User: The target is a uracil-DNA glycosylase-like domain-containing protein from Gammaproteobacteria.

Target sequence: MQAQKYLNLLNQLKVSKYRNSSQSLCCFNAQKGSEYNNNLMVVGRAVNSWHHEFELNNLNVESMVEEVFRQPTTFECPLKWVEDSWGSQEGYNTKSSAFWRVIKQVSQRLNEASSTTGWASKIVWSNLYKIAPSITGNPSDSLCDKQFTYCNELLLAEIIEYRPRVIVFFTGLNWFNGFLNEAVSLSSNKEHSLVEAHGVLKINDKDVKIIIAKHPQGKPEAEMIHEILTIASVT

Starting nanobody, numbered sequentially rather than by an antibody scheme: QWQLVESGGGLVQAGGSLRLSCTASGFAVSKVFMGWYRQTAGNEREWVAFINYHGNLLYADSVKGRFTISRDNAKNTVYLQMNSLKPEDTAVYYCAADRRDDDDPSWGQGTPVTVSS

Structure prediction before any mutation:
Amino acid sequence: MQAQKYLNLLNQLKVSKYRNSSQSLCCFNAQKGSEYNNNLMVVGRAVNSWHHEFELNNLNVESMVEEVFRQPTTFECPLKWVEDSWGSQEGYNTKSSAFWRVIKQVSQRLNEASSTTGWASKIVWSNLYKIAPSITGNPSDSLCDKQFTYCNELLLAEIIEYRPRVIVFFTGLNWFNGFLNEAVSLSSNKEHSLVEAHGVLKINDKDVKIIIAKHPQGKPEAEMIHEILTIASVT
Amino acid sequence: QWQLVESGGGLVQAGGSLRLSCTASGFAVSKVFMGWYRQTAGNEREWVAFINYHGNLLYADSVKGRFTISRDNAKNTVYLQMNSLKPEDTAVYYCAADRRDDDDPSWGQGTPVTVSS
């Protein structure tokens, strides 16, 4: 399901107008923790410098999709690196990310009965946009426009496959707008400034709780966590 | 310099209509996320309606079916058509423009709307 939609995404990008640029791009796909319990899915805007690098003029779509969705040969959790890099003095320190700091707290509190360790192993992590620069920065407006429709279909396919109880978008409404649009019912809440909207997505006769929060960088994290948990804990 | 100027607010009886306008300068409304927020005393600003640069629309449930956001690119203006107004719609209404790479919107000065019973 996801692989075919990803193939459609890359085929569309390949046929789009190519500029004489050597910019390297990378392919992100949703990462399911090995201890995922259908409770929490977290969604960012995009992630630069991920794996599976390519340039549009050298892209073999079928080979790239195979690489992106290749099954690991180990039983290692795909999100183990998040906890392993926590506070790292060498390379990327995931503790330095407001995104991961907020997710840690939300995951631990929502999964309290099962959270001795492995808070990252209990979630699915995705992003709105799957294709981003290999080096730095968010995808440009043009790159977002080219991939939007297919990324929206991929997001829906991820939700159908992983069946979360709660999805938290750490994207802000500005980035979220347009995704899931006809399937989601959202309200604003005058009492919450960091959760911009929340509501329900109806999928296969099931309700999925949706929370749209601001991007965590530069925000009061304790207040954001409190607002998210308050909404996520209501049955 | 990004600037936003709202107009069209005022006093209206319940069940009535108003159209708010937000004229932008310094950027094209077709290239950014544009939206309307409202604020009542003692509360945070709440979003009401958004239009993105793809033309997708998003409404808060409290206004869905009553309010319509639209955009006129030639006039560089975003509108909020407010029908079937209720006393709880009484607020200061703000136009907002969001950059994709910045989480802080550019705000207008606000236009007060009062809906009398």

All structures and binding changes here are computed predictions, not lab measurements.

In the first trial, does swapping the binder's H to V at position 54 and R to I at position 100 strengthen or weaken the complex?

Advisor: The pair is predicted to weaken it, so the starting design remains the incumbent. Binder H54 hydrogen-bonds to target D145, and binder R100 forms a salt bridge with target D141. Hydrophobic replacements probably leave those acids without partners, but the variant cannot be placed reliably on the target.

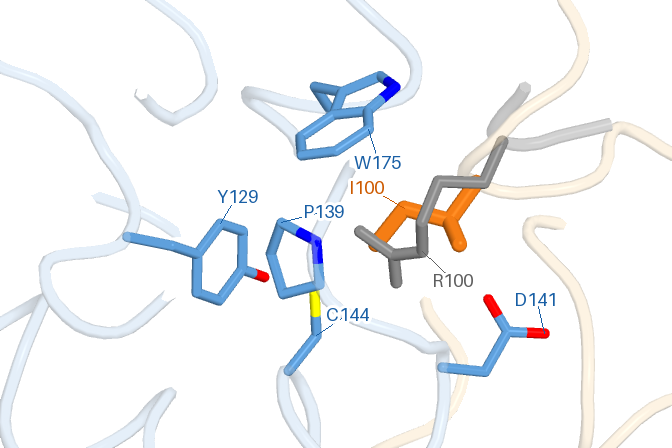
R to I at position 100 near target D141, C144 and W175, with the old side chain gray, the new one orange and target residues blue. Only one of the repeated predictions is pictured each time, with dashes for its possible hydrogen bonds; some don't hold up in repeat predictions, and the text doesn't count them.

User: With F to A at position 33 and L to F at position 58, does the variant retain less affinity than the incumbent?

Advisor: Yes, it is expected to retain less. Binder F33 rests against target N174 and N177, and binder L58 against target N177 and L186. Alanine may give up useful contact, or phenylalanine may fit poorly, but the new binding geometry is too uncertain to tell.

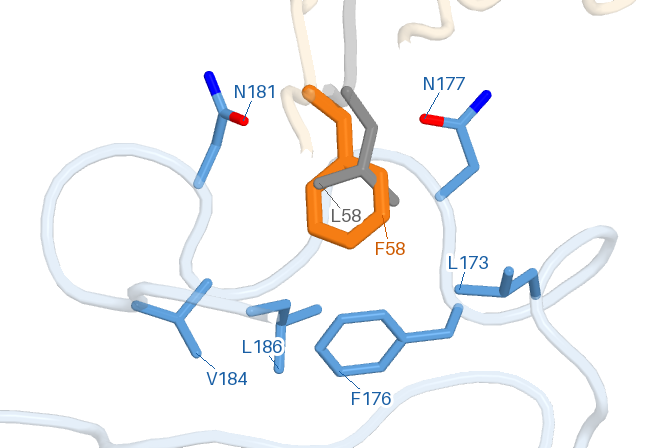
L to F at position 58, near target L173, N177 and L186.

User: What's D to Q at position 98 likely to do to binding?

Advisor: Likely enhance it greatly, and this variant becomes the incumbent. Both side chains touch target N174 from CDR3, so removing the charge may make that contact less costly. Elsewhere, binder R99 and E44 gain backbone hydrogen bonds to target N174 and K190, respectively.

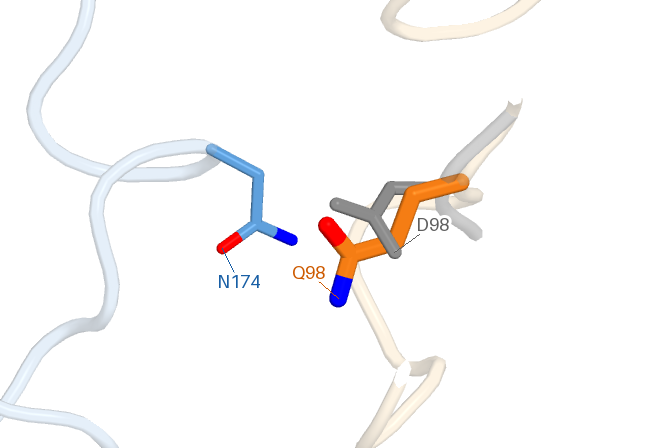
D to Q at position 98, beside target N174.

User: Do N to Q at position 56 and R to D at position 99 make this binder stickier?

Advisor: No, it is modelled as about equally sticky, and the incumbent stays. The longer binder Q56 keeps touching target G178 and reaches F148, while position 99 loses its backbone hydrogen bond to target N174. These changes may be minor or may cancel.

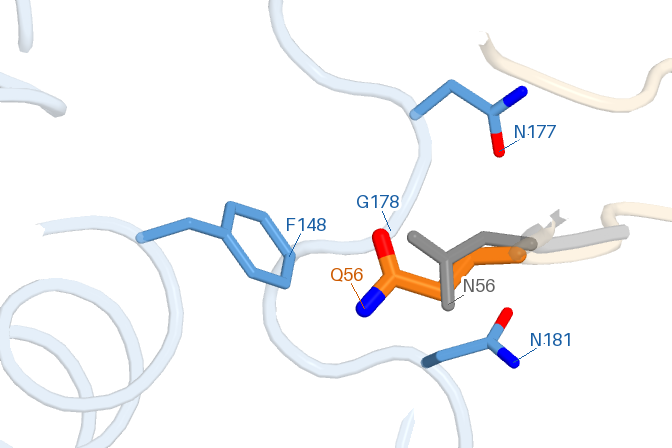
N to Q at position 56, near target F148 and G178.

User: Do F to L at position 50 and H to R at position 54 improve binding?

Advisor: Yes, predicted binding improves, and both CDR2 swaps join the incumbent. Binder L50 keeps contact with target L173 but leaves N174. Where histidine hydrogen-bonds to target D145, arginine forms a salt bridge, also bonding to target Y129 and lying against F148. Its reach and charge plausibly help, though the trial does not separate the swaps.

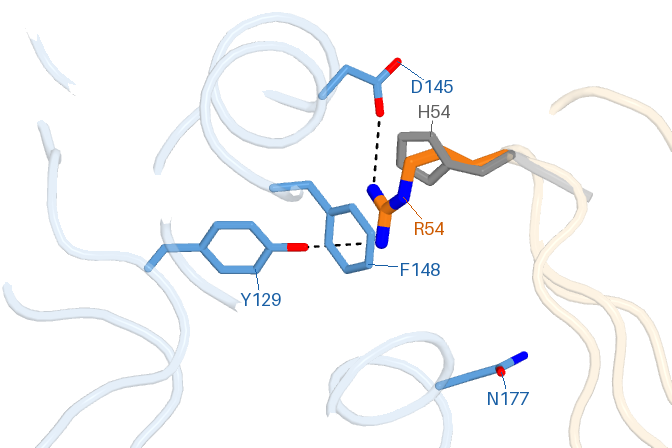
H to R at position 54, among target Y129, D145 and F148.

User: Claim: Y to R at position 53 with D to Q at position 103 gives a better binder than the incumbent. Agree or disagree?

Advisor: Agree, it is predicted to bind better and becomes the incumbent. Both old residues only graze the target. Binder R53 forms salt bridges with target D141 and D145, while binder Q103 gains a backbone hydrogen bond to target K219. Either could contribute.

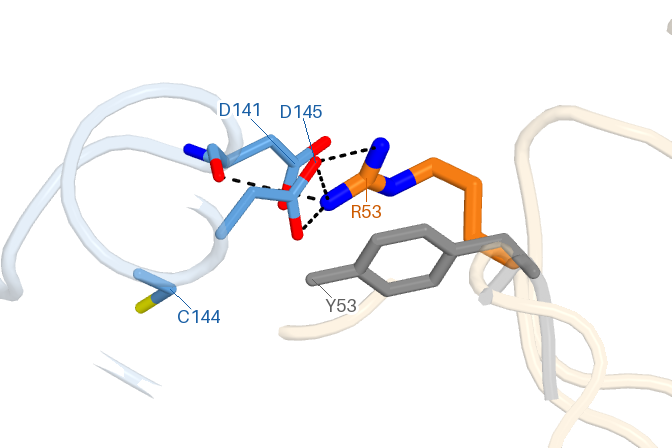
Y to R at position 53, near target D141, C144 and D145.

User: Does R to D at position 53 with Q to N at position 103 strengthen or weaken the complex?

Advisor: It does neither in the prediction, so the incumbent stays. Binder D53 puts a negative charge near target D141 and D145, and binder N103 loses the bond to target K219. Both look unfavorable, so the contacts do not explain the tie.

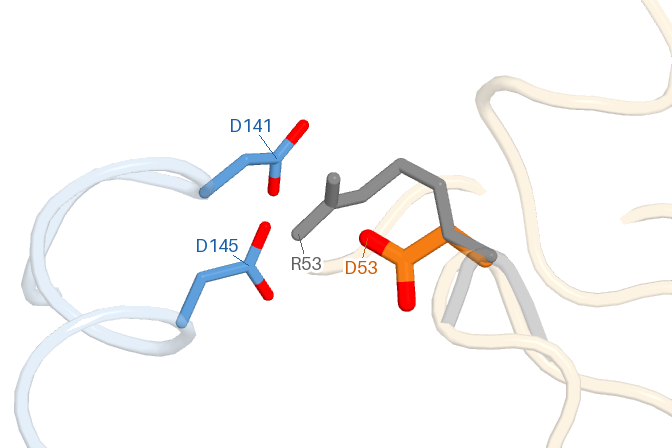
R to D at position 53, beside target D141 and D145.

User: With L to A at position 58 and D to N at position 101, does the variant retain less affinity?

Advisor: Yes, its predicted affinity is far lower. Binder L58 nestles against target L173, N177 and L186, whereas alanine only brushes N177. Binder N101 also loses the aspartate's hydrogen bond to target N138. Uncovering the hydrophobic patch is a plausible cause, but both swaps may matter.

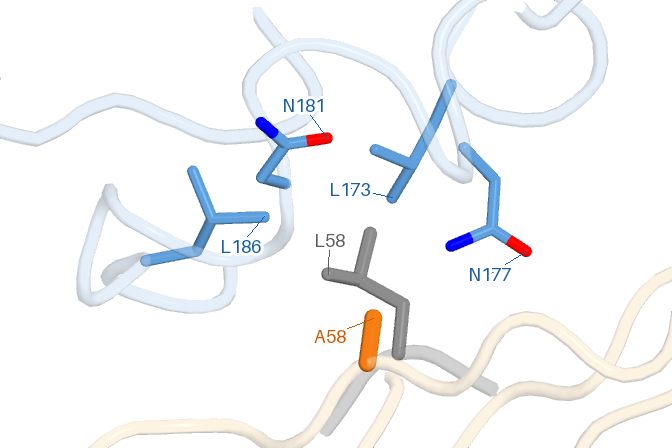
L to A at position 58, near target L173, N177 and L186.

User: What are L to T at position 57 and Q to N at position 103 likely to do to binding?

Advisor: Likely nothing, and neither is kept. Binder position 57 holds its backbone hydrogen bond to target N181, which presumably needs no particular side chain. Binder N103 again gives up the bond to target K219 without evident cost.

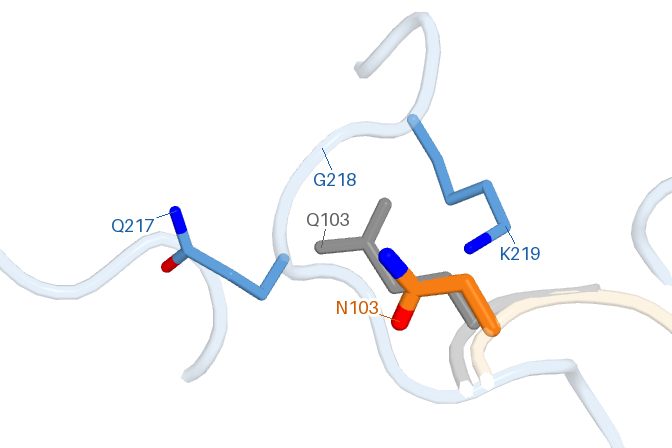
Q to N at position 103, near target Q217 and K219.

User: Do F to Y at position 33 and R to H at position 54 make this binder stickier?

Advisor: No, it is computed to be less sticky. Binder H54 still hydrogen-bonds to target D145 but lacks the salt bridge and the bond to target Y129. Binder Y33 keeps target N174 but loses W175. This fits a preference for arginine at 54, without isolating it.

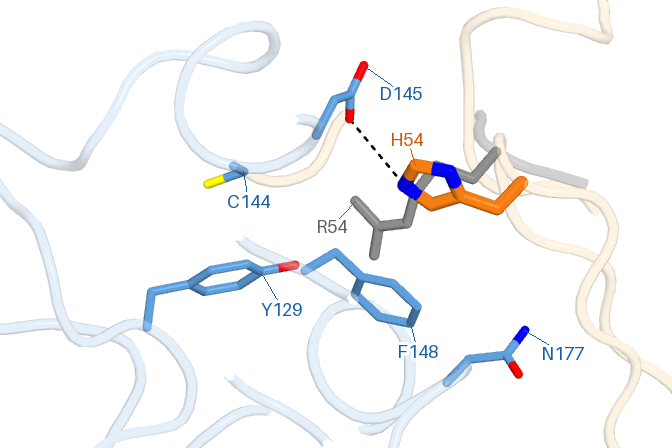
R to H at position 54, among target Y129, D145 and F148.

User: Do F to S at position 33 and Q to T at position 98 improve binding?

Advisor: No, the prediction is roughly neutral, and the incumbent stays. Both smaller residues only skim target N174, giving up the ring's packing and the glutamine's hydrogen bond. Those contacts therefore seem dispensable, and threonine still leaves position 98 polar and uncharged.

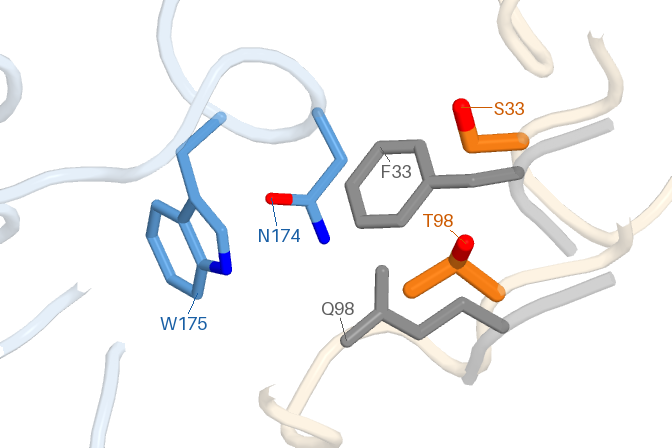
F to S at position 33 and Q to T at position 98, near target N174 and W175.

User: Claim: N to W at position 56 gives a better binder than the incumbent. Agree or disagree?

Advisor: Disagree; it is predicted to bind worse. Tryptophan keeps the backbone bond to target N177 and adds contact with target F148 and N181. However, binder L57 and D61 lose backbone hydrogen bonds to target N181 and L186, suggesting that the bulky ring unseats the neighboring stretch.

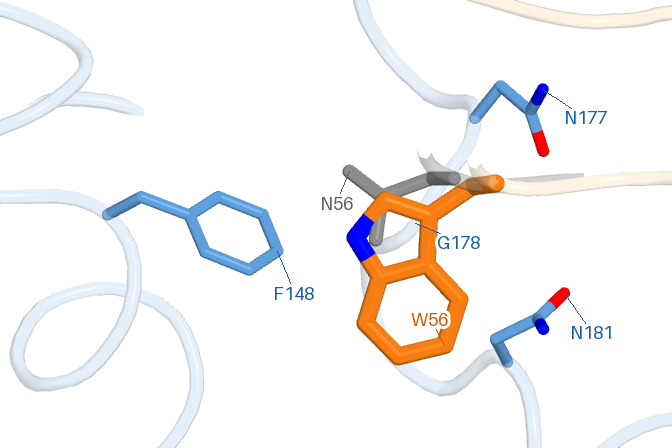
N to W at position 56, near target F148, N177, G178 and N181.

User: Does F to T at position 33 with R to Y at position 53 strengthen or weaken the complex?

Advisor: As modelled, it does neither, so neither swap is kept. Binder T33 trades ring packing for a hydrogen bond to target N174. Binder Y53 loses the salt bridges but hydrogen-bonds to target D145 and the backbone of D141.

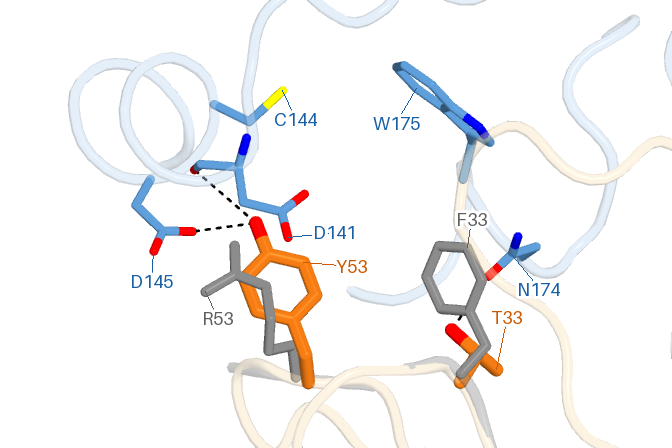
R to Y at position 53 and F to T at position 33, with target D141, D145, N174 and W175.

User: With R to S at position 53 alone, does the variant retain less affinity?

Advisor: No, it is expected to retain about the same, and the incumbent stays. Serine scarcely reaches target D145 and makes no salt bridge. This single swap suggests that the bridges from binder R53 add little overall, perhaps because water solvates those charges about as well.

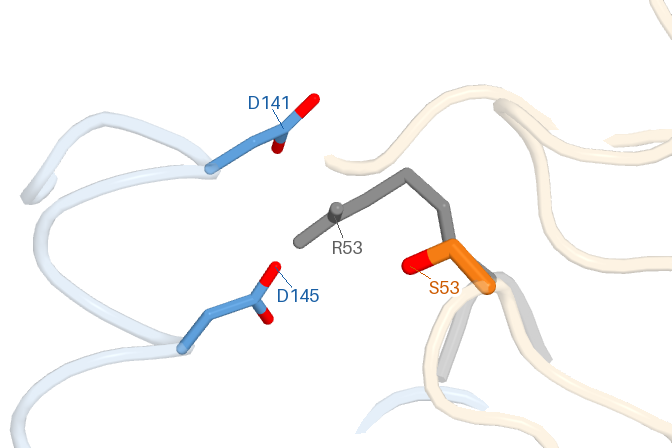
R to S at position 53, beside target D141 and D145.

User: What are L to Y at position 58 and Q to L at position 98 likely to do to binding?

Advisor: Likely diminish it. Binder Y58 keeps target L186 but trades L173 and N177 for V184. Binder L98 touches target L173 and N174 without the glutamine's hydrogen bond. The whole nanobody also shifts, making the cause hard to assign.

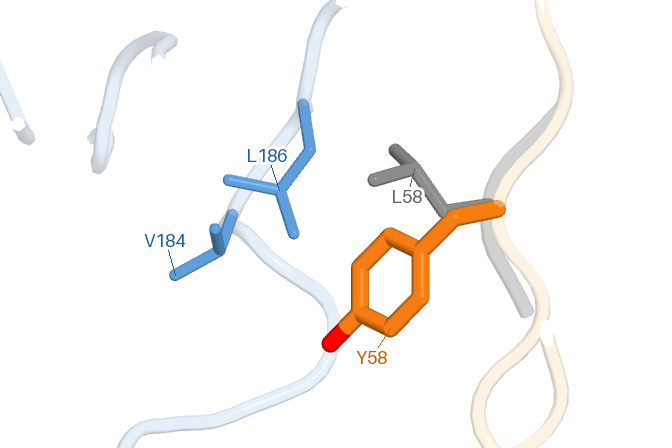
L to Y at position 58 near target V184 and L186, with the old binder laid onto the new pose.

User: Which design ranks best overall?

Advisor: The incumbent from the sixth trial, which carries L50, R53, R54, Q98 and Q103. Its interface is confidently modelled, and it is predicted to bind far better than the start.

Its sequence: QWQLVESGGGLVQAGGSLRLSCTASGFAVSKVFMGWYRQTAGNEREWVALINRRGNLLYADSVKGRFTISRDNAKNTVYLQMNSLKPEDTAVYYCAAQRRDDQDPSWGQGTPVTVSS

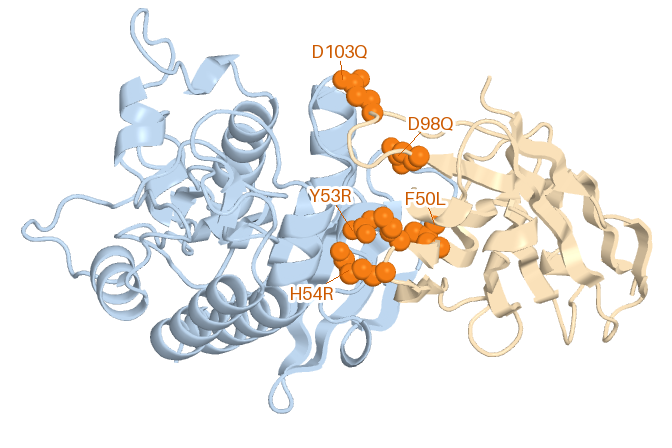
The whole final complex, with the target pale blue, the binder pale orange and side chains that differ from the start as orange spheres.

User: What does this target want from a binder?

Advisor: Most clearly, the predictions favor an uncharged polar residue at binder position 98, beside target N174, with glutamine far ahead of aspartate. They also favor leucine at 58 against target L173 and L186, and arginines at 54 and 100 facing target D145 and D141, although that evidence comes from paired swaps. Leucine at 50 suits the best design, while positions 33, 53, 57 and 103 tolerate some variety.

The predictions disfavor alanine or aromatic rings at 58, and hydrophobic residues at 54 and 100 together. They also disfavor tryptophan at 56, where extra side-chain contact appears to be worth less than the nearby backbone hydrogen bonds to the target.